Sequence changes in a minibinder against a DUF4296 protein

The target is a DUF4296 domain-containing protein from Cytophagales. Its binding site is mostly helical and mixes hydrophobic side chains with charged and polar ones. The binder has 73 residues and lays two helices across this surface.

Target sequence: MKKTIFFFVFVIGVISCGDDKAPPYLLSEDEMVGVMVDIHMAEGMASSLPVSYDSSKKLYPLFESRVFEKHQVTDTTYTKSLEFYLRDTEKMKELYGRVIDSLNVKEKIGQEED

Starting binder: SEREKLEQVYEGATDIVEMFAENVRDLEARLAAAEGAGAPEAEIRGIAANLRILRRAHHSMSQLKQQVLRRLQ

Here is the predicted structure of the unmutated complex.
């Protein structure tokens, strides 16, 4: 098969779907993983409290606000970064894999140390 | 365009929701197998903790997917 045909297909695809530059608001991959891990940790702790589901729902925004404050990011910056990474499914799966791996390690350490 | 970006977000969220659903089903099967084999309680609690994490992640991404869908309509 001639390479010229594949080259034209690649050029068309890049022109139609390319995102060449990271926007100025974008959290780096490492920052994104760190925030995501902390958000999942906070939500897990809130859902583990001996309180009603309605009470737990009221706590989630407070816990998330503390995570955003810790990382010095806004809710908007986090949400827009999340949407940017979601547009690249392979990248997003990689990031979530890192998040889940980190959460699994933390859970096992906590159980062993009790 | 902004609509094309939003459609890409929806497609990505859909793929991540499906990945989480598959992971949840896998952990549910592993939990049942561990319980049926009489595995140590610590192992069962570990699987259950991971299952709670993945169920919550699945729910959160499903909500985001729905929010994006409403913006597309």

All structures and changes in binding here are computed, and none is measured. Each mutant is built on and compared with the template, the best design so far, which at first is the starting binder.

Introducing I53F and R71V is predicted to lower binding sharply. In the template, I53 rests against target L103 and E107, and R71 forms a salt bridge with target E83. Valine cannot keep that charge pair, and phenylalanine may crowd its neighbours, but the mutant has no reliable pose to confirm either cause.

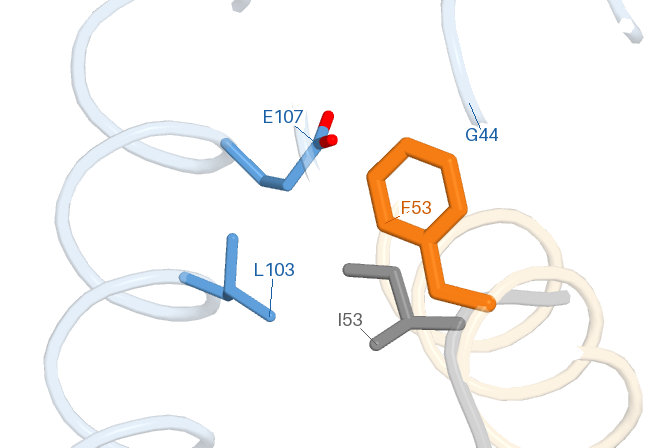
I53F, overlaid on the template's pose, with the old side chain gray, the new one orange and target G44, L103 and E107 blue. Only one of the repeated predictions is pictured each time, with dashes for its possible hydrogen bonds; a bond that most other predictions lack is treated as absent in the text.

The binder is changed by I16W, R56V and S60N, and predicted binding improves. The larger W16 keeps isoleucine's contacts with target M92, K93 and Y96 and also reaches L86. V56 touches target H40 as well as E43, and N60 hydrogen bonds to E43, which serine only grazed. The pose shifts, and no single mutation can take the credit. This mutant becomes the template.

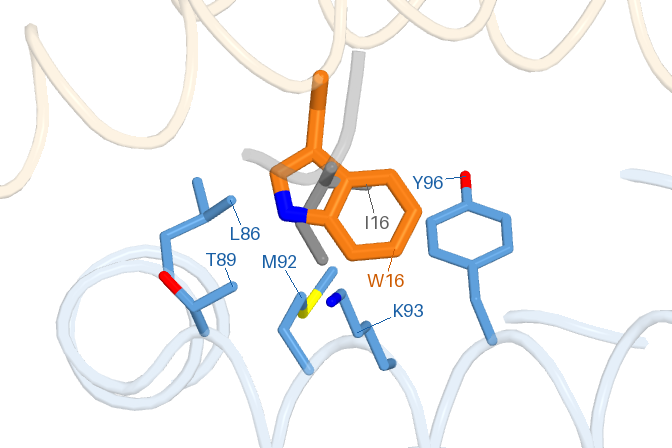
I16W among target L86, M92, K93 and Y96.

Modelled engagement of the target by the S1R, F20H, R52Y mutant falls steeply. Y52 gives up arginine's salt bridge with target E107 for hydrogen bonds to the backbone of target S47 and S48. H20 stays on target Y96 and adds a hydrogen bond, while position 1 remains out of steady contact. In the shifted pose, the new bonds apparently do not repay the loss of a charge pair and a hydrophobic ring.

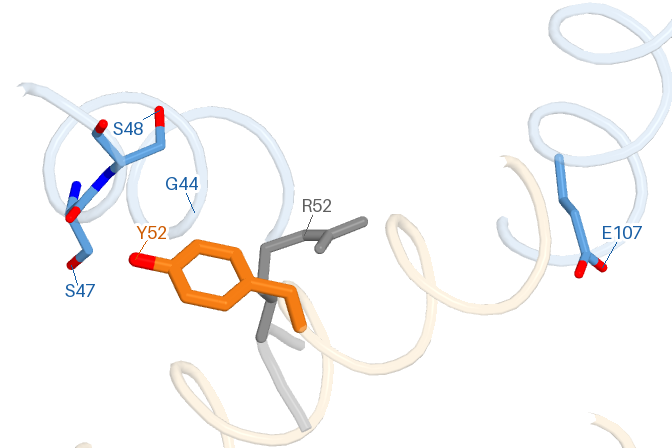
R52Y beside target G44, S47, S48 and E107.

The V9L, A49G mutant's affinity is estimated to be far below the template's. V9 normally sits against target E83 and R87, and A49 against target E107. The mutant cannot be placed with confidence, though glycine's tendency to loosen helices is one possible cause.

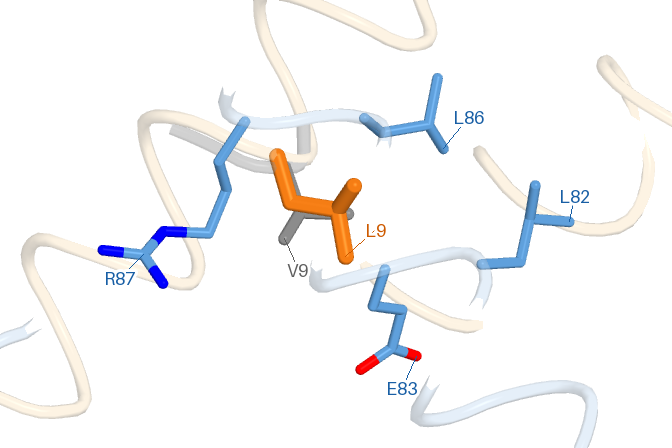
V9L, overlaid on the template's pose, near target E83, L86 and R87.

With K5R, V56R and H59Y, the prediction is this: the binder holds the target much less well. In the template, K5 touches target R87, V56 meets target H40 and E43, and H59 lies against target K57 and Y60. No dependable pose emerges. The starting binder accommodates R56, so arginine is not excluded there in every setting.

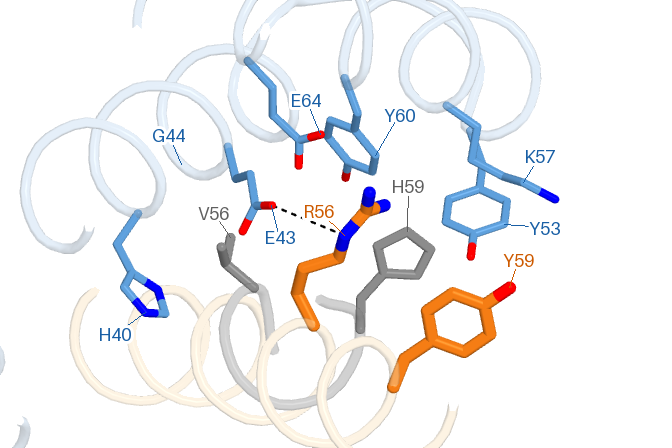
V56R and H59Y with target H40, E43, K57 and Y60.

The next mutant carries R52Q, I53N and L64F; predicted binding is greatly diminished. Glutamine removes the charge that pairs with target E107, asparagine replaces a hydrophobic partner of target L103, and phenylalanine adds bulk where leucine meets target L82. Any of these could hurt, and the mutant's placement is too uncertain to say more.

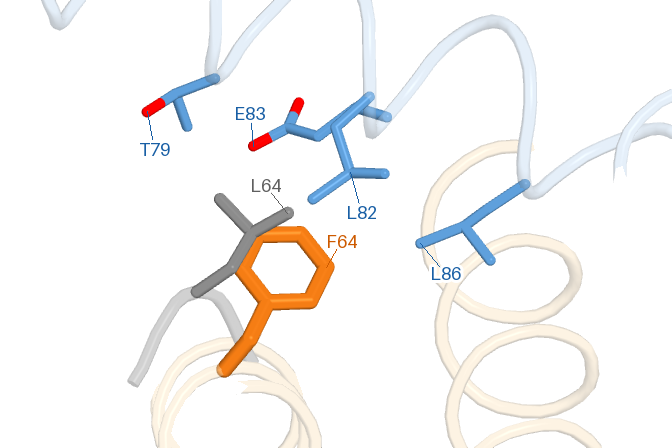
L64F near target T79, L82, E83 and L86.

Introducing K5E, V56R and H59K is expected to weaken binding severely, and gives no trustworthy pose. Glutamate at position 5 might seem to suit target R87, but K59 would bring a positive charge near target K57. Both mutants that exchange V56, the partner of target H40 and E43, for arginine fare badly, though neither tests that change alone.

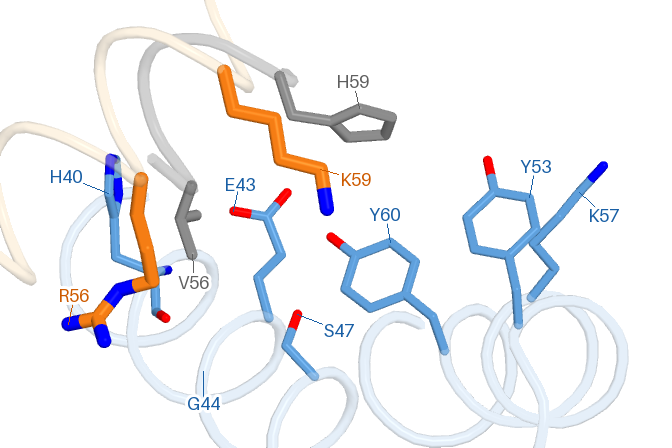
V56R and H59K with target H40, E43, K57 and Y60.

The binder is changed by Q8R, V56L and N60S, and a large predicted impairment follows. The template's Q8 hydrogen bonds to target R87, so arginine there may replace a favorable contact with repulsion. The other mutations alter two partners of target E43, with effects that the uncertain pose leaves unresolved.

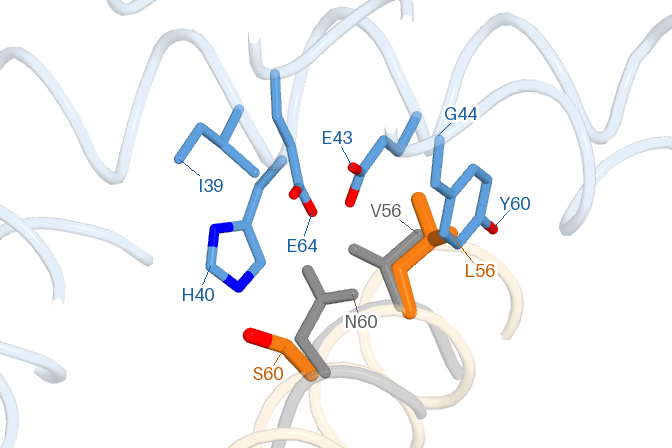
V56L and N60S, overlaid on the template's pose, near target H40, E43 and Y60.

Computed engagement by the V9L, W16M, R71H mutant wanes markedly. L9 gains target L86, but M16 keeps only target M92 and Y96 from tryptophan's broader footprint. H71 loses the salt bridge to target E83, probably because it is shorter and mostly uncharged. The pose shifts, and a new salt bridge from binder R30 to target E107 does not appear to compensate.

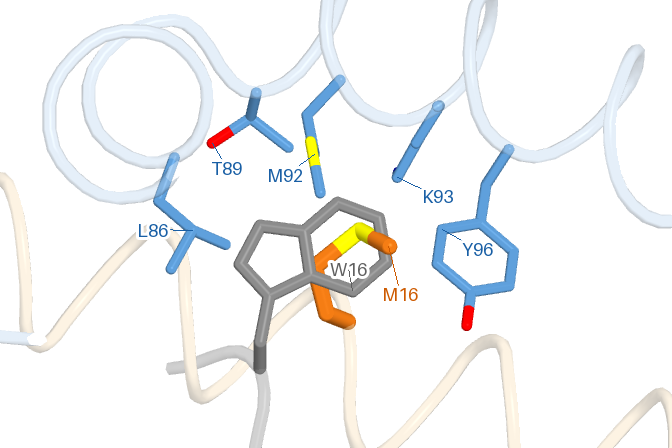
W16M among target L86, M92, K93 and Y96.

The W16I, A57L, N60S mutant's affinity is estimated to be higher than the template's. Where alanine touched only target Y96, L57 also reaches target H40 and I100, plausibly filling spare room with a hydrophobic side chain. Positions 16 and 60 return to their starting residues: I16 lets go of target L86, and S60 keeps the hydrogen bond to target E43. The pose shifts here too, so the gain belongs to the combination. The new template is the starting binder plus R56V and A57L.

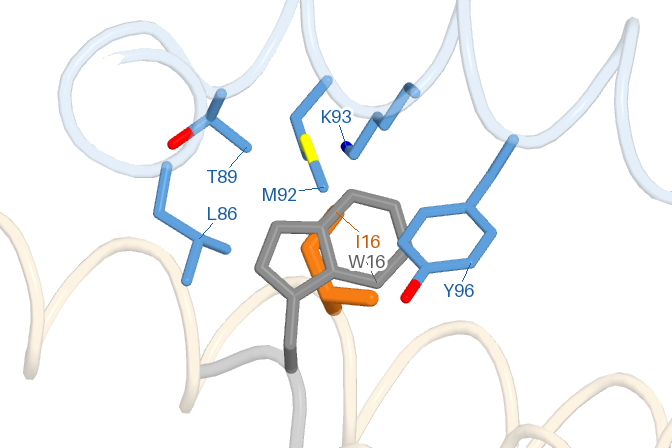
W16I among target L86, M92, K93 and Y96.

For L57H with R71D, the prediction is much worse binding. H57 leaves target Y96 and I100, keeping target H40 and hydrogen bonding to E43. D71 reverses the charge that paired with target E83 and makes no lasting contact. The binder adopts a different pose, suggesting that one or both of the old residues help to position it.

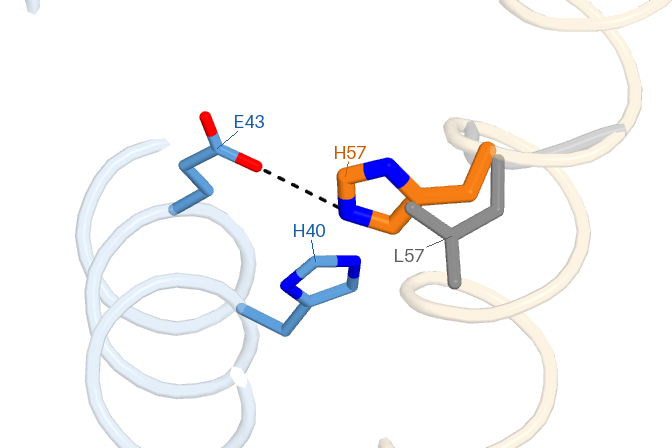
L57H, with the old binder overlaid on the new pose, beside target H40 and E43.

The next mutant carries I16L, M19S and I53R; modelled binding is strongly reduced. Neither L16 nor the short S19 retains contact with target K93. R53 stays on target L103 and forms a salt bridge with target E107, but binder R52 loses its own bridge to that residue. The charge pair seems merely to change hands while packing is lost elsewhere.

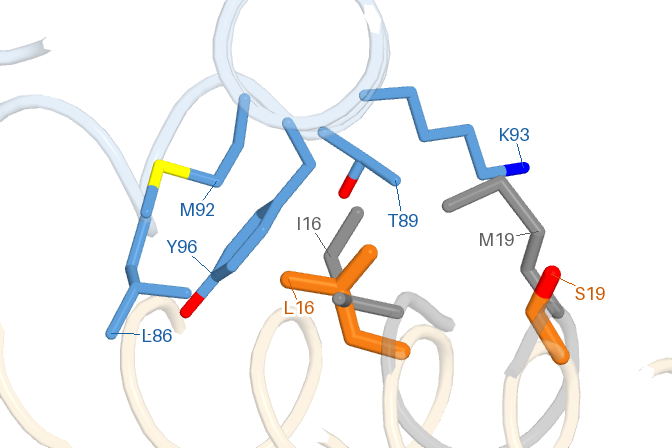
I16L and M19S near target M92, K93 and Y96.

Introducing D15L, I53R and S60T is predicted to cut binding heavily. In the template, D15 touches target T89, I53 lies on target L103 and N104, and S60 hydrogen bonds to target E43. With no credible pose, contacts cannot explain the drop, although a replacement of I53 again accompanies a poor result.

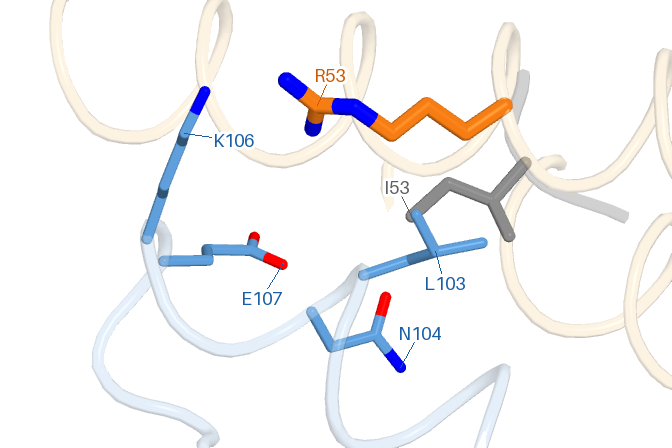
I53R near target L103, N104, K106 and E107.

The binder is changed by V9N, M61R and L64Y, and computed binding drops a long way. N9 loses valine's contacts with target L86 and R87. R61 hydrogen bonds to target Y96 but also leaves L86, while Y64 keeps leucine's partners, target L82 and L86. A likely cost is the withdrawal of hydrophobic cover from that target leucine at position 86.

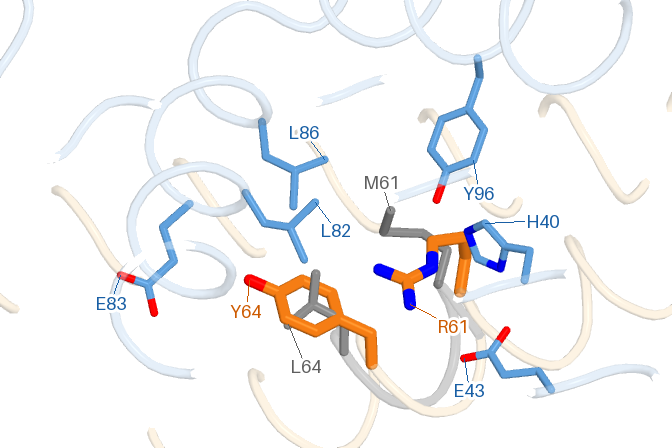
M61R and L64Y with target L82, E83, L86 and Y96.

Predicted engagement by the A13L, I16Y, L57H mutant is far weaker, and its pose is unreliable. The template's A13 only brushes target L86, and I16 fits against target M92, K93 and Y96, so enlarging both may overfill that region. H57 also puts a polar ring where leucine met target Y96 and I100.

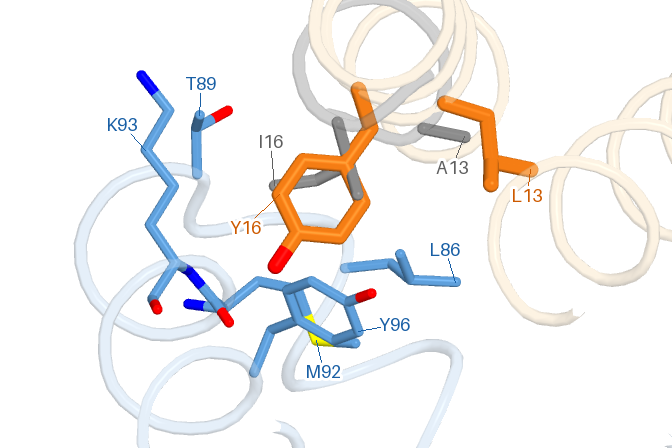
I16Y and A13L near target L86, M92, K93 and Y96.

The L54N, L64H mutant's affinity is estimated to exceed the template's. Position 54 hardly reaches target I100 before or after. H64 keeps target L82 and trades L86 for packing and a hydrogen bond with target E83, so histidine may suit this border between hydrophobic and acidic surface. Elsewhere, binder D15 gains a hydrogen bond to target T89, and binder N50 and I53 settle against target N104 and H40, respectively. Neither mutation is tested alone, and both are kept.

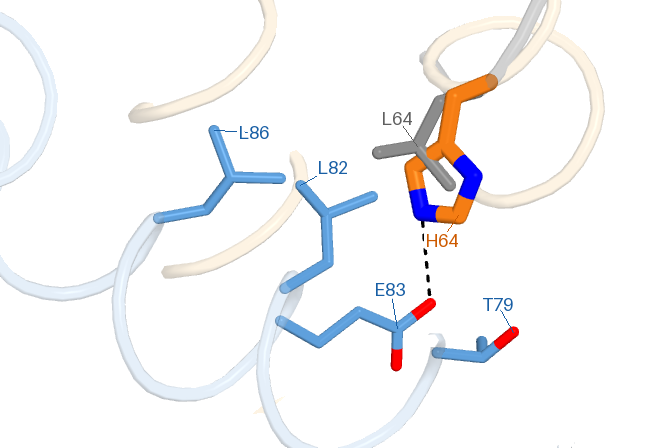
L64H beside target T79, L82, E83 and L86.

This mutant is the best design overall. It carries L54N, R56V, A57L and L64H, has a confidently modelled interface, and is predicted to bind far better than the starting binder.

Final binder: SEREKLEQVYEGATDIVEMFAENVRDLEARLAAAEGAGAPEAEIRGIAANLRINRVLHHSMSQHKQQVLRRLQ

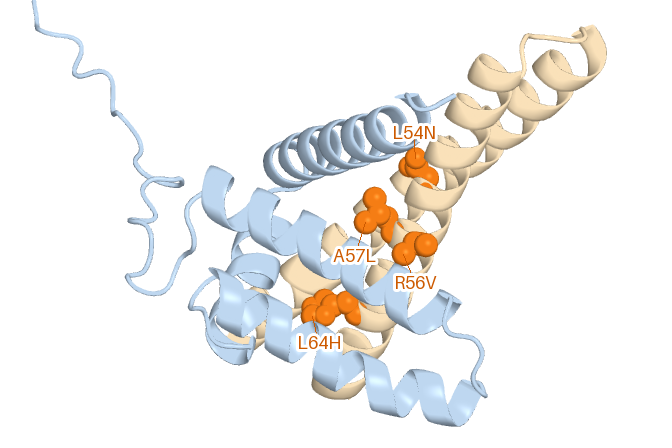
The final complex, with the target pale blue, the binder pale orange and the side chains that differ from the start as orange spheres.

Because the mutations come in groups, preferences at single positions are inferences. The predictions favor a hydrophobic centre: binder V9, A13 and M61 on target L86, I16 and F20 on target Y96, M19 along target K93, L57 on target I100, and I53 on target L103. Position 16 accepts isoleucine or tryptophan, depending on its surroundings, and every improved design has a compact valine at 56.

Around that centre they favor matched polar partners: binder R52 and R71 for salt bridges with target E107 and E83, and binder Q8, D15, N50, S60 and H64 for hydrogen bonds with target R87, T89, N104, E43 and E83, respectively. They disfavor combinations that remove either of those arginines, replace I53, or put polar side chains at binder positions 9, 20, 57 or 61, even when the replacement gains a hydrogen bond.